# Reading an antibody interface on a ribbon-helix-helix protein

An asparagine in a helix stands out at this site, with two antibody loops meeting around it. It belongs to our target, a ribbon-helix-helix domain-containing protein from Alphaproteobacteria. All structures and binding effects here are computed predictions, not experimental findings.

Target: MEKTDLICKNIRIGTHRTSMRLENEIWSALEEIAHREHCKMNAICDLVNHNRPRELSLTAAVRLFIITYFRKAATEEGHFRAGHGKLATLLNTPSNPLPATTHPEISMQDGPRAE

Starting antibody Fv: VH: QVQLVQSGAEVKKPGSSVKVSCKTSGGSFKHYFINWVRQAPGQGPEWMGRVLPILDKINYAQKFQGRITITADKSTSTAYMELSSLTSEDTAIYYCAREANFFRGFELAYWGQGTLVTVSS VL: QSVLTQPPSASGTPGQRVTISCSGSSSKIRIDGVNWYQHLPGTAPKLLMSSNNNRPSGVPARFSGSKSGTSASLAISGLRSEDEADYYCASYDYSTNEGVFGGGTKLTVL

Predicted starting complex, target first:
């Protein structure tokens, strides 16, 4: 396995600077959250750092925050449209998105929230 | 020891507005949701809205949309809730409450003492 | 605003076990369940249980919570006279982006 593609970026937390090494997908998810929240990534990291459990590093807490953020937005409709519940089929069918299913209901979802 | 201290009781006339303050101490103000919850006599609590000051993120209950304004002043660590177009149905005790932390979700761990707002002619 | 459904009253005698239910839609009662508050007249509500069964420091062990599907329960074992209070469940509904409370259960200790 090749080395992980960790990207290092400087982040300001309150009055000090720190650096984080995260995968590109994690940085991309953070940027999406910042866009949806109309704020800067530094503010999100500051929020996460202040709220994280004492035993978690900042990078671990950021990954947990991202998962929590998007899971709270998930709907049963969205799971259905993504083909969830057919993992064995997905594992046997390489990377093709499932087609639109019969009778999906479209719903508007509220804004995201951590936890 | 996080503490929330609210402004004093108010008597208002129908059609007017009220602005309740909630000053926090003993912890960071800007990194936590401050929620507003009211309870009218003989009824259950009613969530009104919340603010996360560091992001200026505000959520309002649909019932109050259009007549509620929630703000936060980071320099004084104080949240405010203003409710306009008051009627007698708005007579209640108004509470502010801070969430424990973002990861525990909607967990109102710290409460203000409450502010009685009486709306009568 | 929609509410979580609770029985309006419950009662028991000292030493008994009492259960208070809380039900709602799947958007209101998700996998992390509900929080429970105890409300004594003349005071602010107090967080009693979180995420169904997490007990904050200072809450007696005779309080417990559970969840099954979209129904949550608060149980009080070894009922005592000081447990007489109003009890509320609460959650956050991410589909409407609102906090939600139950209508409350007045517990009477006979």
């Amino acid at each position: 396995m090749e080395k992980t593609d960790l990207i290092c970026k400087n982040i300001r937390i309150g009055t000090h600077r720190t650096s984080m090494r995260l995968e590109n997908e994690i940085w991309s998810a953070l940027e999406e959250i910042a866009h949806r929240e109309h704020c800067k990534m530094n503010a999100i990291c500051d929020l996460v750092n202040h709220n994280r459990p004492r035993e978690l590093s900042l990078t671990a807490a950021v990954r947990l925050f991202i998962i929590t953020y998007f899971r709270k937005a998930a709907t049963e409709e969205g799971h259905f449209r993504a083909g969830h519940g057919k993992l064995a089929t997905l594992l046997n069918t390489p990377s093709n998105p499932l087609p639109a299913t019969t009778h999906p209901e479209i719903s508007m979802q509220d804004g995201p929230r951590a936890e | 020891q996080v503490q929330l201290v609210q402004s004093g009781a108010e008597v208002k006339k129908p059609g007017s507005s009220v602005k309740v303050s909630c000053k926090t101490s003993g912890g960071s103000f800007k990194h936590y949701f401050i929620n507003w919850v009211r309870q009218a006599p003989g009824q259950g609590p009613e969530w009104m809205g919340r603010v996360l000051p560091i992001l200026d993120k505000i959520n309002y209950a649909q019932k109050f949309q259009g007549r509620i304004t929630i703000t936060a002043d980071k320099s004084t660590s104080t949240a405010y809730m203003e409710l306009s177009s008051l009627t007698s149905e708005d007579t209640a005790i108004y509470y502010c409450a801070r969430e424990a932390n973002f990861f525990r979700g909607f967990e109102l761990a710290y409460w203000g003492q409450g502010t009685l707002v009486t709306v009568s002619s | 605003q929609s509410v979580l459904t609770q029985p309006p009253s419950a009662s028991g005698t000292p030493g008994q076990r009492v259960t208070i239910s809380c039900s709602g839609s799947s958007s209101k009662i998700r996998i992390d369940g509900v929080n429970w508050y105890q409300h004594l007249p003349g005071t602010a509500p107090k967080l009693l249980m979180s995420s169904n069964n997490n007990r904050p420091s200072g809450v007696p062990a005779r309080f417990s919570g559970s969840k099954s599907g979209t129904s949550a329960s608060l149980a009080i074992s070894g009922l005592r006279s000081e447990d007489e209070a109003d009890y509320y469940c609460a959650s956050y509904d991410y589909s409407t982006n609102e906090g939600v409370f139950g209508g409350g259960t007045k517990l009477t200790v006979l």

H: and L: mark the binder's heavy and light chains, each numbered sequentially; unprefixed residues are the target's.

That asparagine, Asn51, initially meets H:His31 and H:Tyr32 of CDR-H1 and H:Asn101, H:Phe102 and H:Phe103 of CDR-H3. CDR-H2 covers a hydrophobic patch around Leu47, while the light chain reaches Arg71 and Lys72.

## The Leu47 patch and surrounding loops

Are H:Arg50Lys, H:Leu52Pro and L:Tyr94Arg together expected to enhance or reduce affinity?

Prediction: Reduce it greatly. H:Leu52 normally rests against Leu47, and L:Tyr94 against Lys72, but this variant cannot be placed reliably. Proline may distort CDR-H2, and arginine may repel the target lysine.

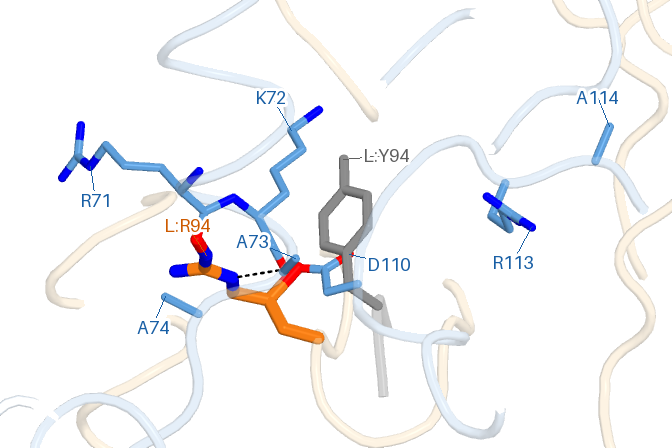
L:Tyr94Arg, old side chain gray and new orange, with target residues including Arg71 and Lys72 in blue. The close-ups each come from a single predicted structure, whose polar contacts are dashed; the text goes by what most predictions agree on, which may be fewer bonds.

Briefly: what do H:Leu55Gln and H:Phe103Tyr do to binding?

Prediction: They impair it. The original leucine touches Cys39 and Ala43, while the phenylalanine lies against Asn51, Arg52, Ala61, Leu64 and Phe65. The new pose is uncertain, but both mutations add polar groups where nonpolar ones may fit better.

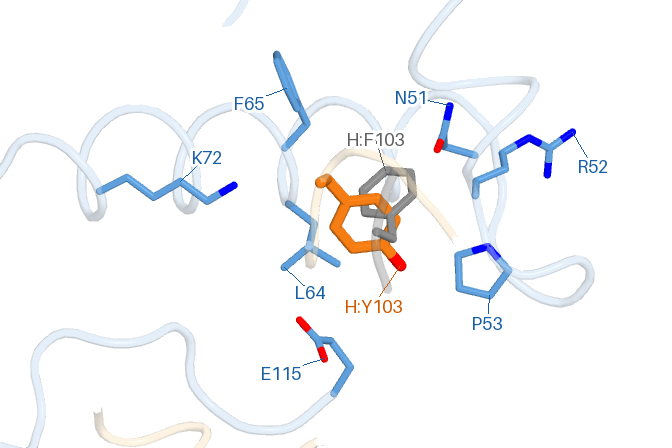
H:Phe103Tyr with target Asn51, Arg52, Leu64 and Phe65.

If we introduce H:Leu52Gly and L:Ser95Arg, should the binder improve?

Prediction: No, expect a steep decline. Glycine removes the side chain that meets Leu47, whereas L:Ser95 has no lasting contact to lose. Lost hydrophobic packing is a plausible cause, though there is no dependable complex to inspect.

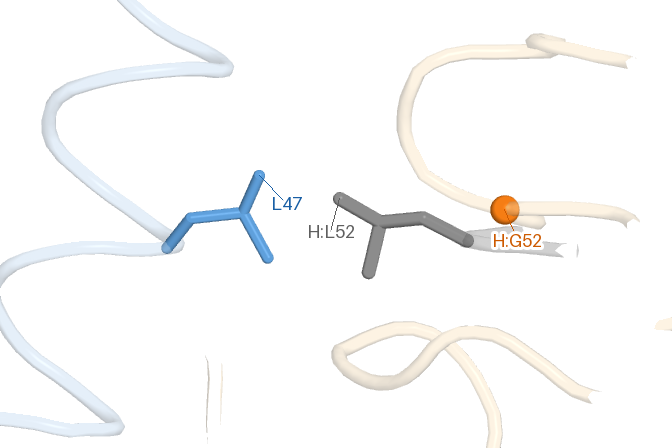
H:Leu52Gly with target Leu47.

We need a binder at least as good as the best design so far. Does the variant with H:Arg50Tyr, L:Ile31Val and L:Tyr92Ile clear that bar?

Prediction: No, it falls short. L:31 grazes Arg71 before and after, and the other two positions hold no steady contact. Yet the pose moves, and L:Arg30 loses its hydrogen bond to the Arg71 backbone, suggesting an indirect effect through loop support.

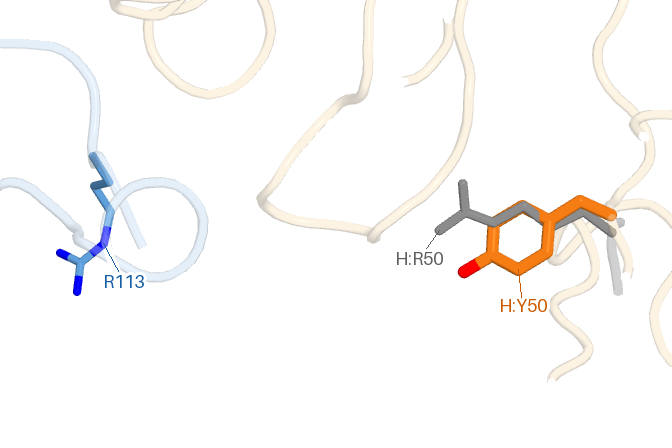
H:Arg50Tyr with target Arg113.

After H:Leu52Asp, H:Gly105Ile and L:Asp93Thr, how well does the antibody bind?

Prediction: Probably far less well. Of the original residues, only H:Leu52 consistently touches the target, and the variant finds no convincing placement. Burying a carboxylate against Leu47 would likely be costly, since it gives up water without gaining a polar partner.

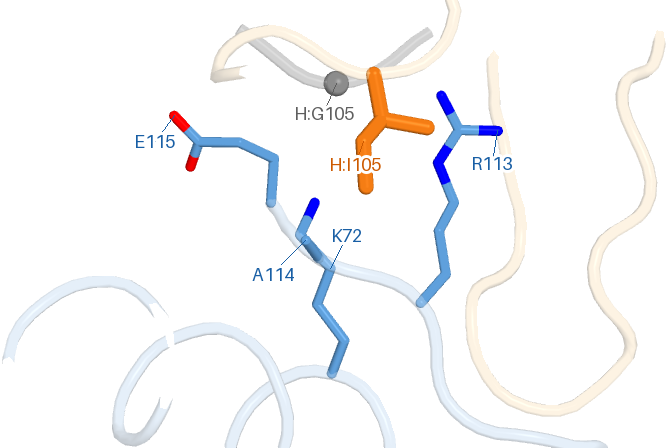
H:Gly105Ile, overlaid on the earlier design's pose, with target Lys72 and Arg113.

## Around Asn51 and Lys72

Should H:Phe103Asn, H:Phe106Asp and L:Tyr94Trp raise or lower affinity?

Prediction: Lower it sharply. H:Phe103 gives up the ring that meets Ala61, Leu64 and Phe65, and a small amide seems a poor substitute. H:Phe106 has no steady target contact but may support the loop, and tryptophan adds bulk beside Lys72. No reliable pose emerges.

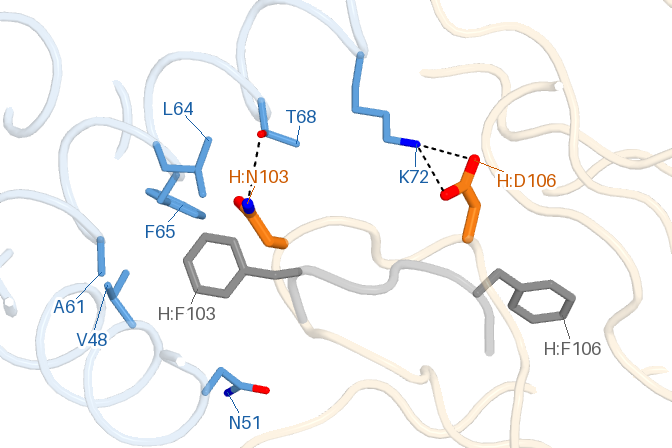
H:Phe103Asn and H:Phe106Asp with target Asn51, Ala61, Leu64 and Phe65.

In brief, how do L:Lys28Arg and L:Tyr94Asp affect binding?

Prediction: They improve it, and both are carried forward. L:28 stays out of steady contact, while L:Asp94 touches Lys72 as the tyrosine did. The pose shifts: H:Lys30 gains a salt bridge to Asp46, H:Tyr32 gains a hydrogen bond to His50, and H:Leu55 reaches Leu47, although L:Arg30 loses its bond to the Arg71 backbone. The benefit may therefore arise far from the mutations.

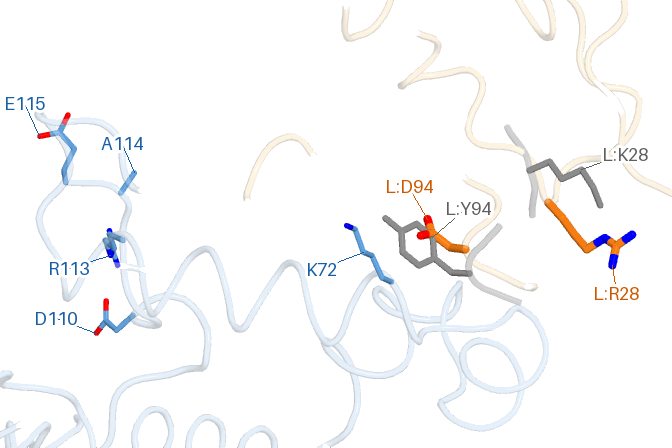
L:Tyr94Asp and L:Lys28Arg with target Lys72, Asp110 and Arg113.

If we now introduce H:His31Lys and H:Phe102Asn, should we expect improvement?

Prediction: No, expect a large decline. H:His31 hydrogen-bonds to Asp46 and leans on His50; H:Phe102 lies against Leu47, Asn51 and Phe65. Both bond to Asn51 through their backbones. The variant's placement is unresolved, but neither replacement seems likely to reproduce a ring's packing, even if lysine's charge suits Asp46.

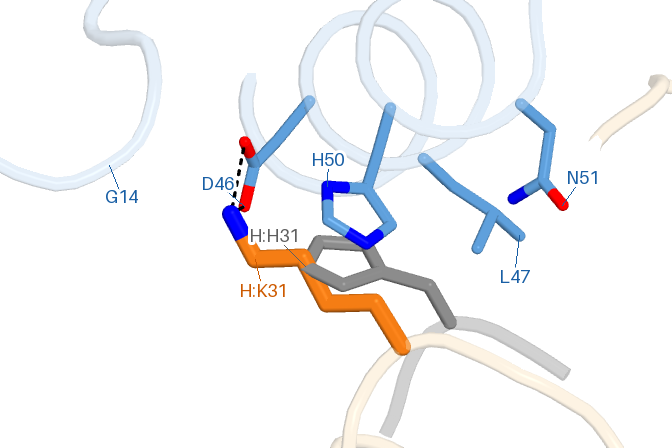
H:His31Lys with target Asp46, His50 and Asn51.

Does a variant with H:Gly105Pro, L:Ile31Leu and L:Asp94Gln at least match the best design so far?

Prediction: Yes, it surpasses it, and all three mutations stay. Glutamine keeps the Lys72 contact, and the other two positions have no steady contact before or after. H:Lys57 gains packing against Glu37, while H:Phe103 loses Arg52. Proline might stiffen CDR-H3, but the contacts do not clearly explain the gain.

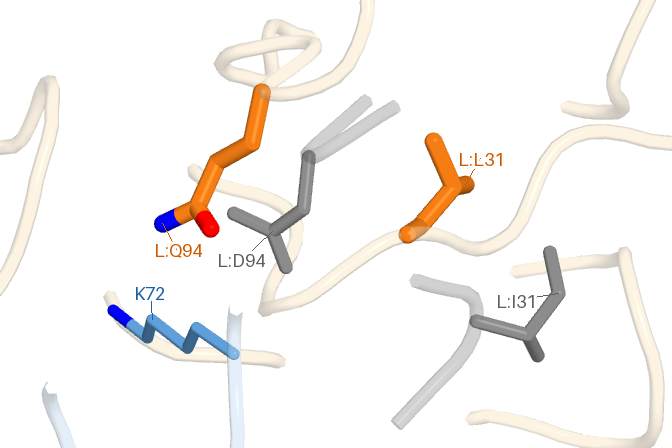
L:Asp94Gln and L:Ile31Leu with target Lys72.

## The heavy-chain loops along the helices

After H:Ile54Thr and H:Phe102Pro, how well does this design bind?

Prediction: Probably much less well. Threonine keeps Ala43 and Leu47 but loses Asp46. Proline still touches Asn51 but loses Leu47, Phe65 and the backbone hydrogen bond, consistent with its lacking both an aromatic ring and a backbone NH. H:His31 and H:Asn101 also lose their hydrogen bonds to Asn51. New Leu47 contacts from H:His31 and H:Phe103 apparently cannot compensate.

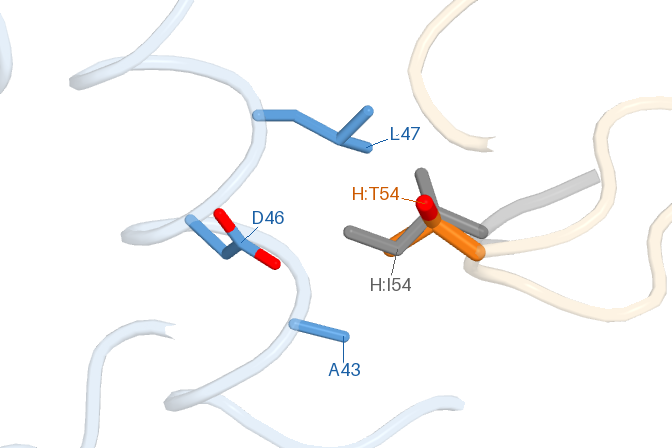
H:Ile54Thr with target Ala43, Asp46 and Leu47.

Is the pair H:Ser28Gly and H:Leu52Gln expected to enhance or reduce affinity?

Prediction: Reduce it greatly. The serine touches His50 and the leucine Leu47; without them, the binding geometry is uncertain. Glutamine offers bulk but ends in a polar amide. Like proline, glycine and aspartate, it may fail to reproduce leucine's hydrophobic fit.

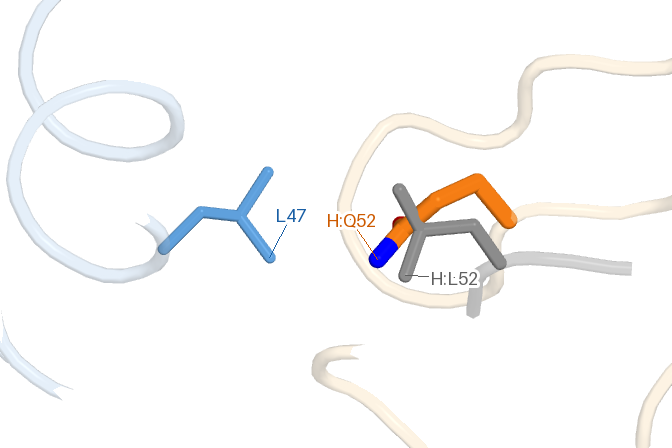
H:Leu52Gln with target Leu47.

Briefly: H:Phe103Leu plus L:Gln94Met, and binding?

Prediction: They impair it severely. Methionine preserves the Lys72 contact, and leucine keeps Asn51 and Phe65 but no longer reaches Val48. The antibody shifts, with H:His31 gaining Leu47 and H:Lys57 losing its packing against Glu37. Hydrophobicity alone may be insufficient at H:103 without the ring's reach and flatness.

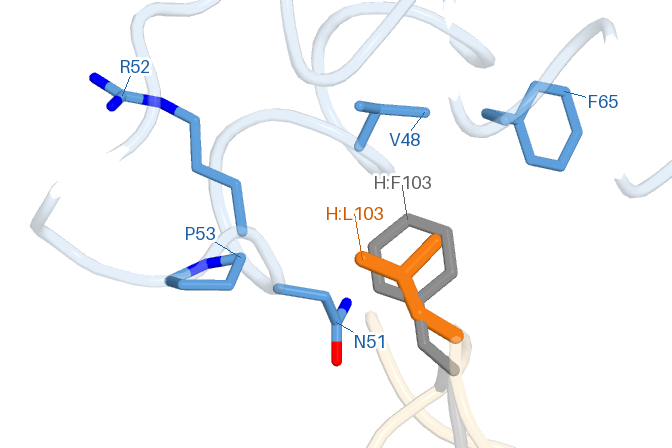
H:Phe103Leu with target Val48, Asn51 and Phe65.

If we introduce H:Asn101Thr, H:Phe102Tyr and H:Phe103Ile, should binding improve?

Prediction: No, expect a major decline. The original trio surrounds Asn51, with H:Asn101 bonding to its backbone and both rings touching Phe65. No trustworthy pose remains. Each swap looks modest, but together a shorter polar side chain, an extra hydroxyl and a lost ring may spoil a close fit.

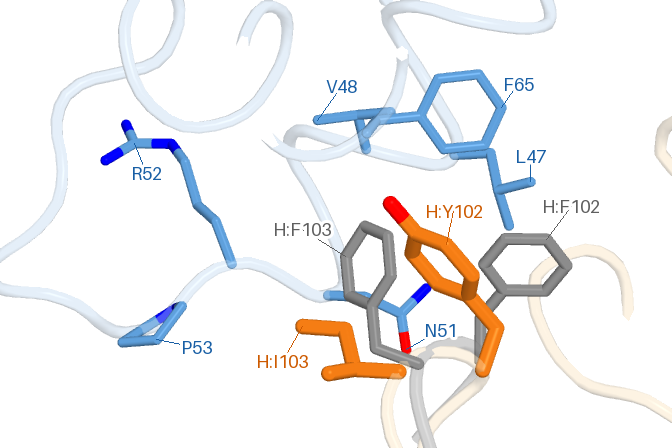
H:Phe102Tyr and H:Phe103Ile with target Leu47, Val48, Asn51 and Phe65.

Our bar is still the best design so far. Does H:Leu55Ser with H:Asn101Gln clear it?

Prediction: No, it falls far short. Serine is probably too small and polar to cover Cys39, Ala43 and Leu47 as leucine does. Glutamine keeps asparagine's amide, but its extra carbon may misplace the bond to the Asn51 backbone. Without a credible pose, both explanations remain tentative.

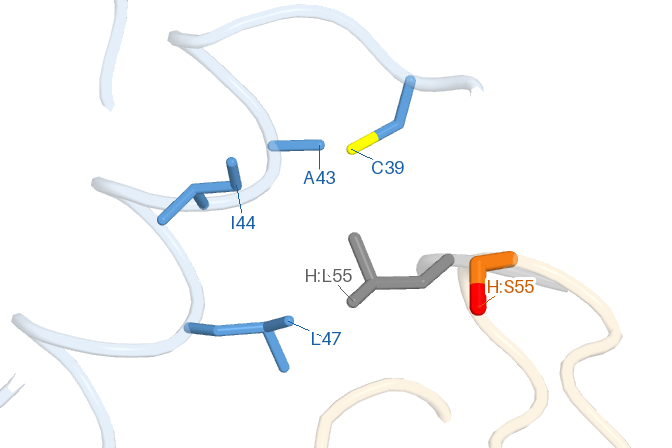
H:Leu55Ser with target Cys39, Ala43 and Leu47.

## CDR-L3 and CDR-H3

After L:Gln94Asp and L:Thr96Ile, how well does the antibody bind?

Prediction: Probably better than before, and both mutations are kept. Aspartate retains the packing against Lys72 and adds a salt bridge. L:96 makes no steady contact either way, and H:Lys57 loses its packing against Glu37. Charge pairing plausibly helps, but context seems to matter: the earlier L:Asp94 lacks this bridge, and a variant replacing it comes out ahead.

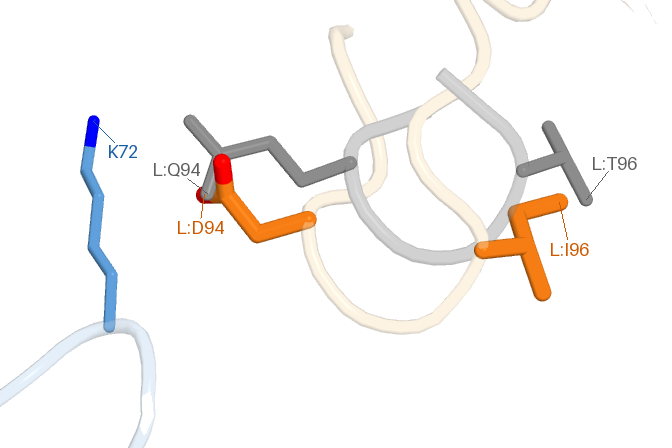
L:Gln94Asp and L:Thr96Ile with target Lys72.

Should H:Ser28Thr, H:Phe103Leu and H:Pro105Asn enhance or reduce affinity?

Prediction: Reduce it substantially. Threonine turns a glancing contact with His50 into packing and a hydrogen bond, while H:105 still only brushes Lys72. But leucine loses Val48 and Arg52, the pose moves, and the H:Lys30 salt bridge to Asp46 disappears. Both variants carrying H:Phe103Leu lose Val48, which points toward the missing ring.

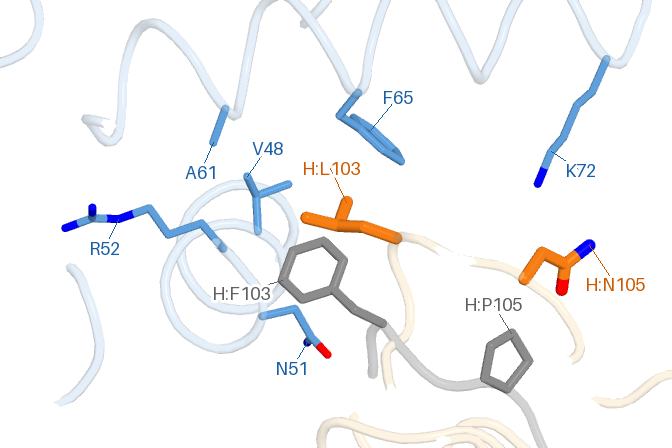
H:Phe103Leu and H:Pro105Asn with target Val48, Arg52, Phe65 and Lys72.

## The interface as a whole

The best design overall carries H:Gly105Pro, L:Lys28Arg, L:Ile31Leu, L:Tyr94Asp and L:Thr96Ile. Its interface is confidently modelled, and it is predicted to bind far better than the start.

Final design: VH: QVQLVQSGAEVKKPGSSVKVSCKTSGGSFKHYFINWVRQAPGQGPEWMGRVLPILDKINYAQKFQGRITITADKSTSTAYMELSSLTSEDTAIYYCAREANFFRPFELAYWGQGTLVTVSS VL: QSVLTQPPSASGTPGQRVTISCSGSSSRIRLDGVNWYQHLPGTAPKLLMSSNNNRPSGVPARFSGSKSGTSASLAISGLRSEDEADYYCASYDDSINEGVFGGGTKLTVL

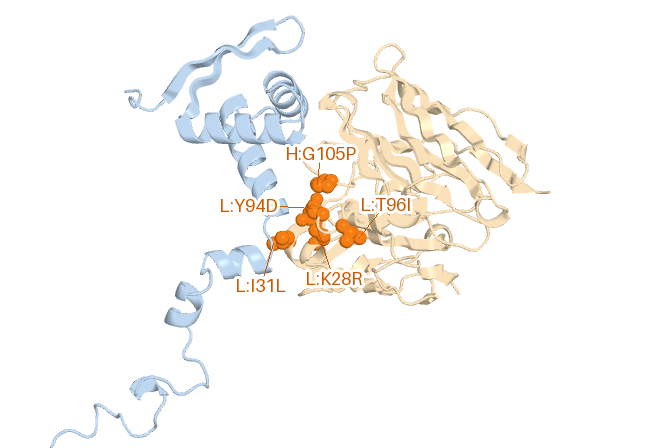
The final complex, target pale blue and binder pale orange, with side chains that differ from the start as orange spheres.

So what does this target want? Every variant combines mutations, so preferences at single positions are inferences.

The predictions favor a hydrophobic core: aliphatic H:Leu52, H:Ile54 and H:Leu55 around Leu47, and phenylalanines at H:102 and H:103 against Asn51 and Phe65, the latter also reaching Val48. They favor keeping the hydrogen bonds that H:His31, H:Asn101 and H:Phe102 make with Asn51, along with H:Tyr32 against His50. At the rim, the favored design pairs H:Lys30 with Asp46, H:Lys57 with Glu37 and L:Asp94 with Lys72, although glutamine at L:94 also appears in an improved variant.

The predictions argue against shrinking the core side chains or replacing them with polar residues or proline, and even conservative swaps there accompany declines. The predicted gains all leave that core intact while changing the light chain, in one case together with H:105.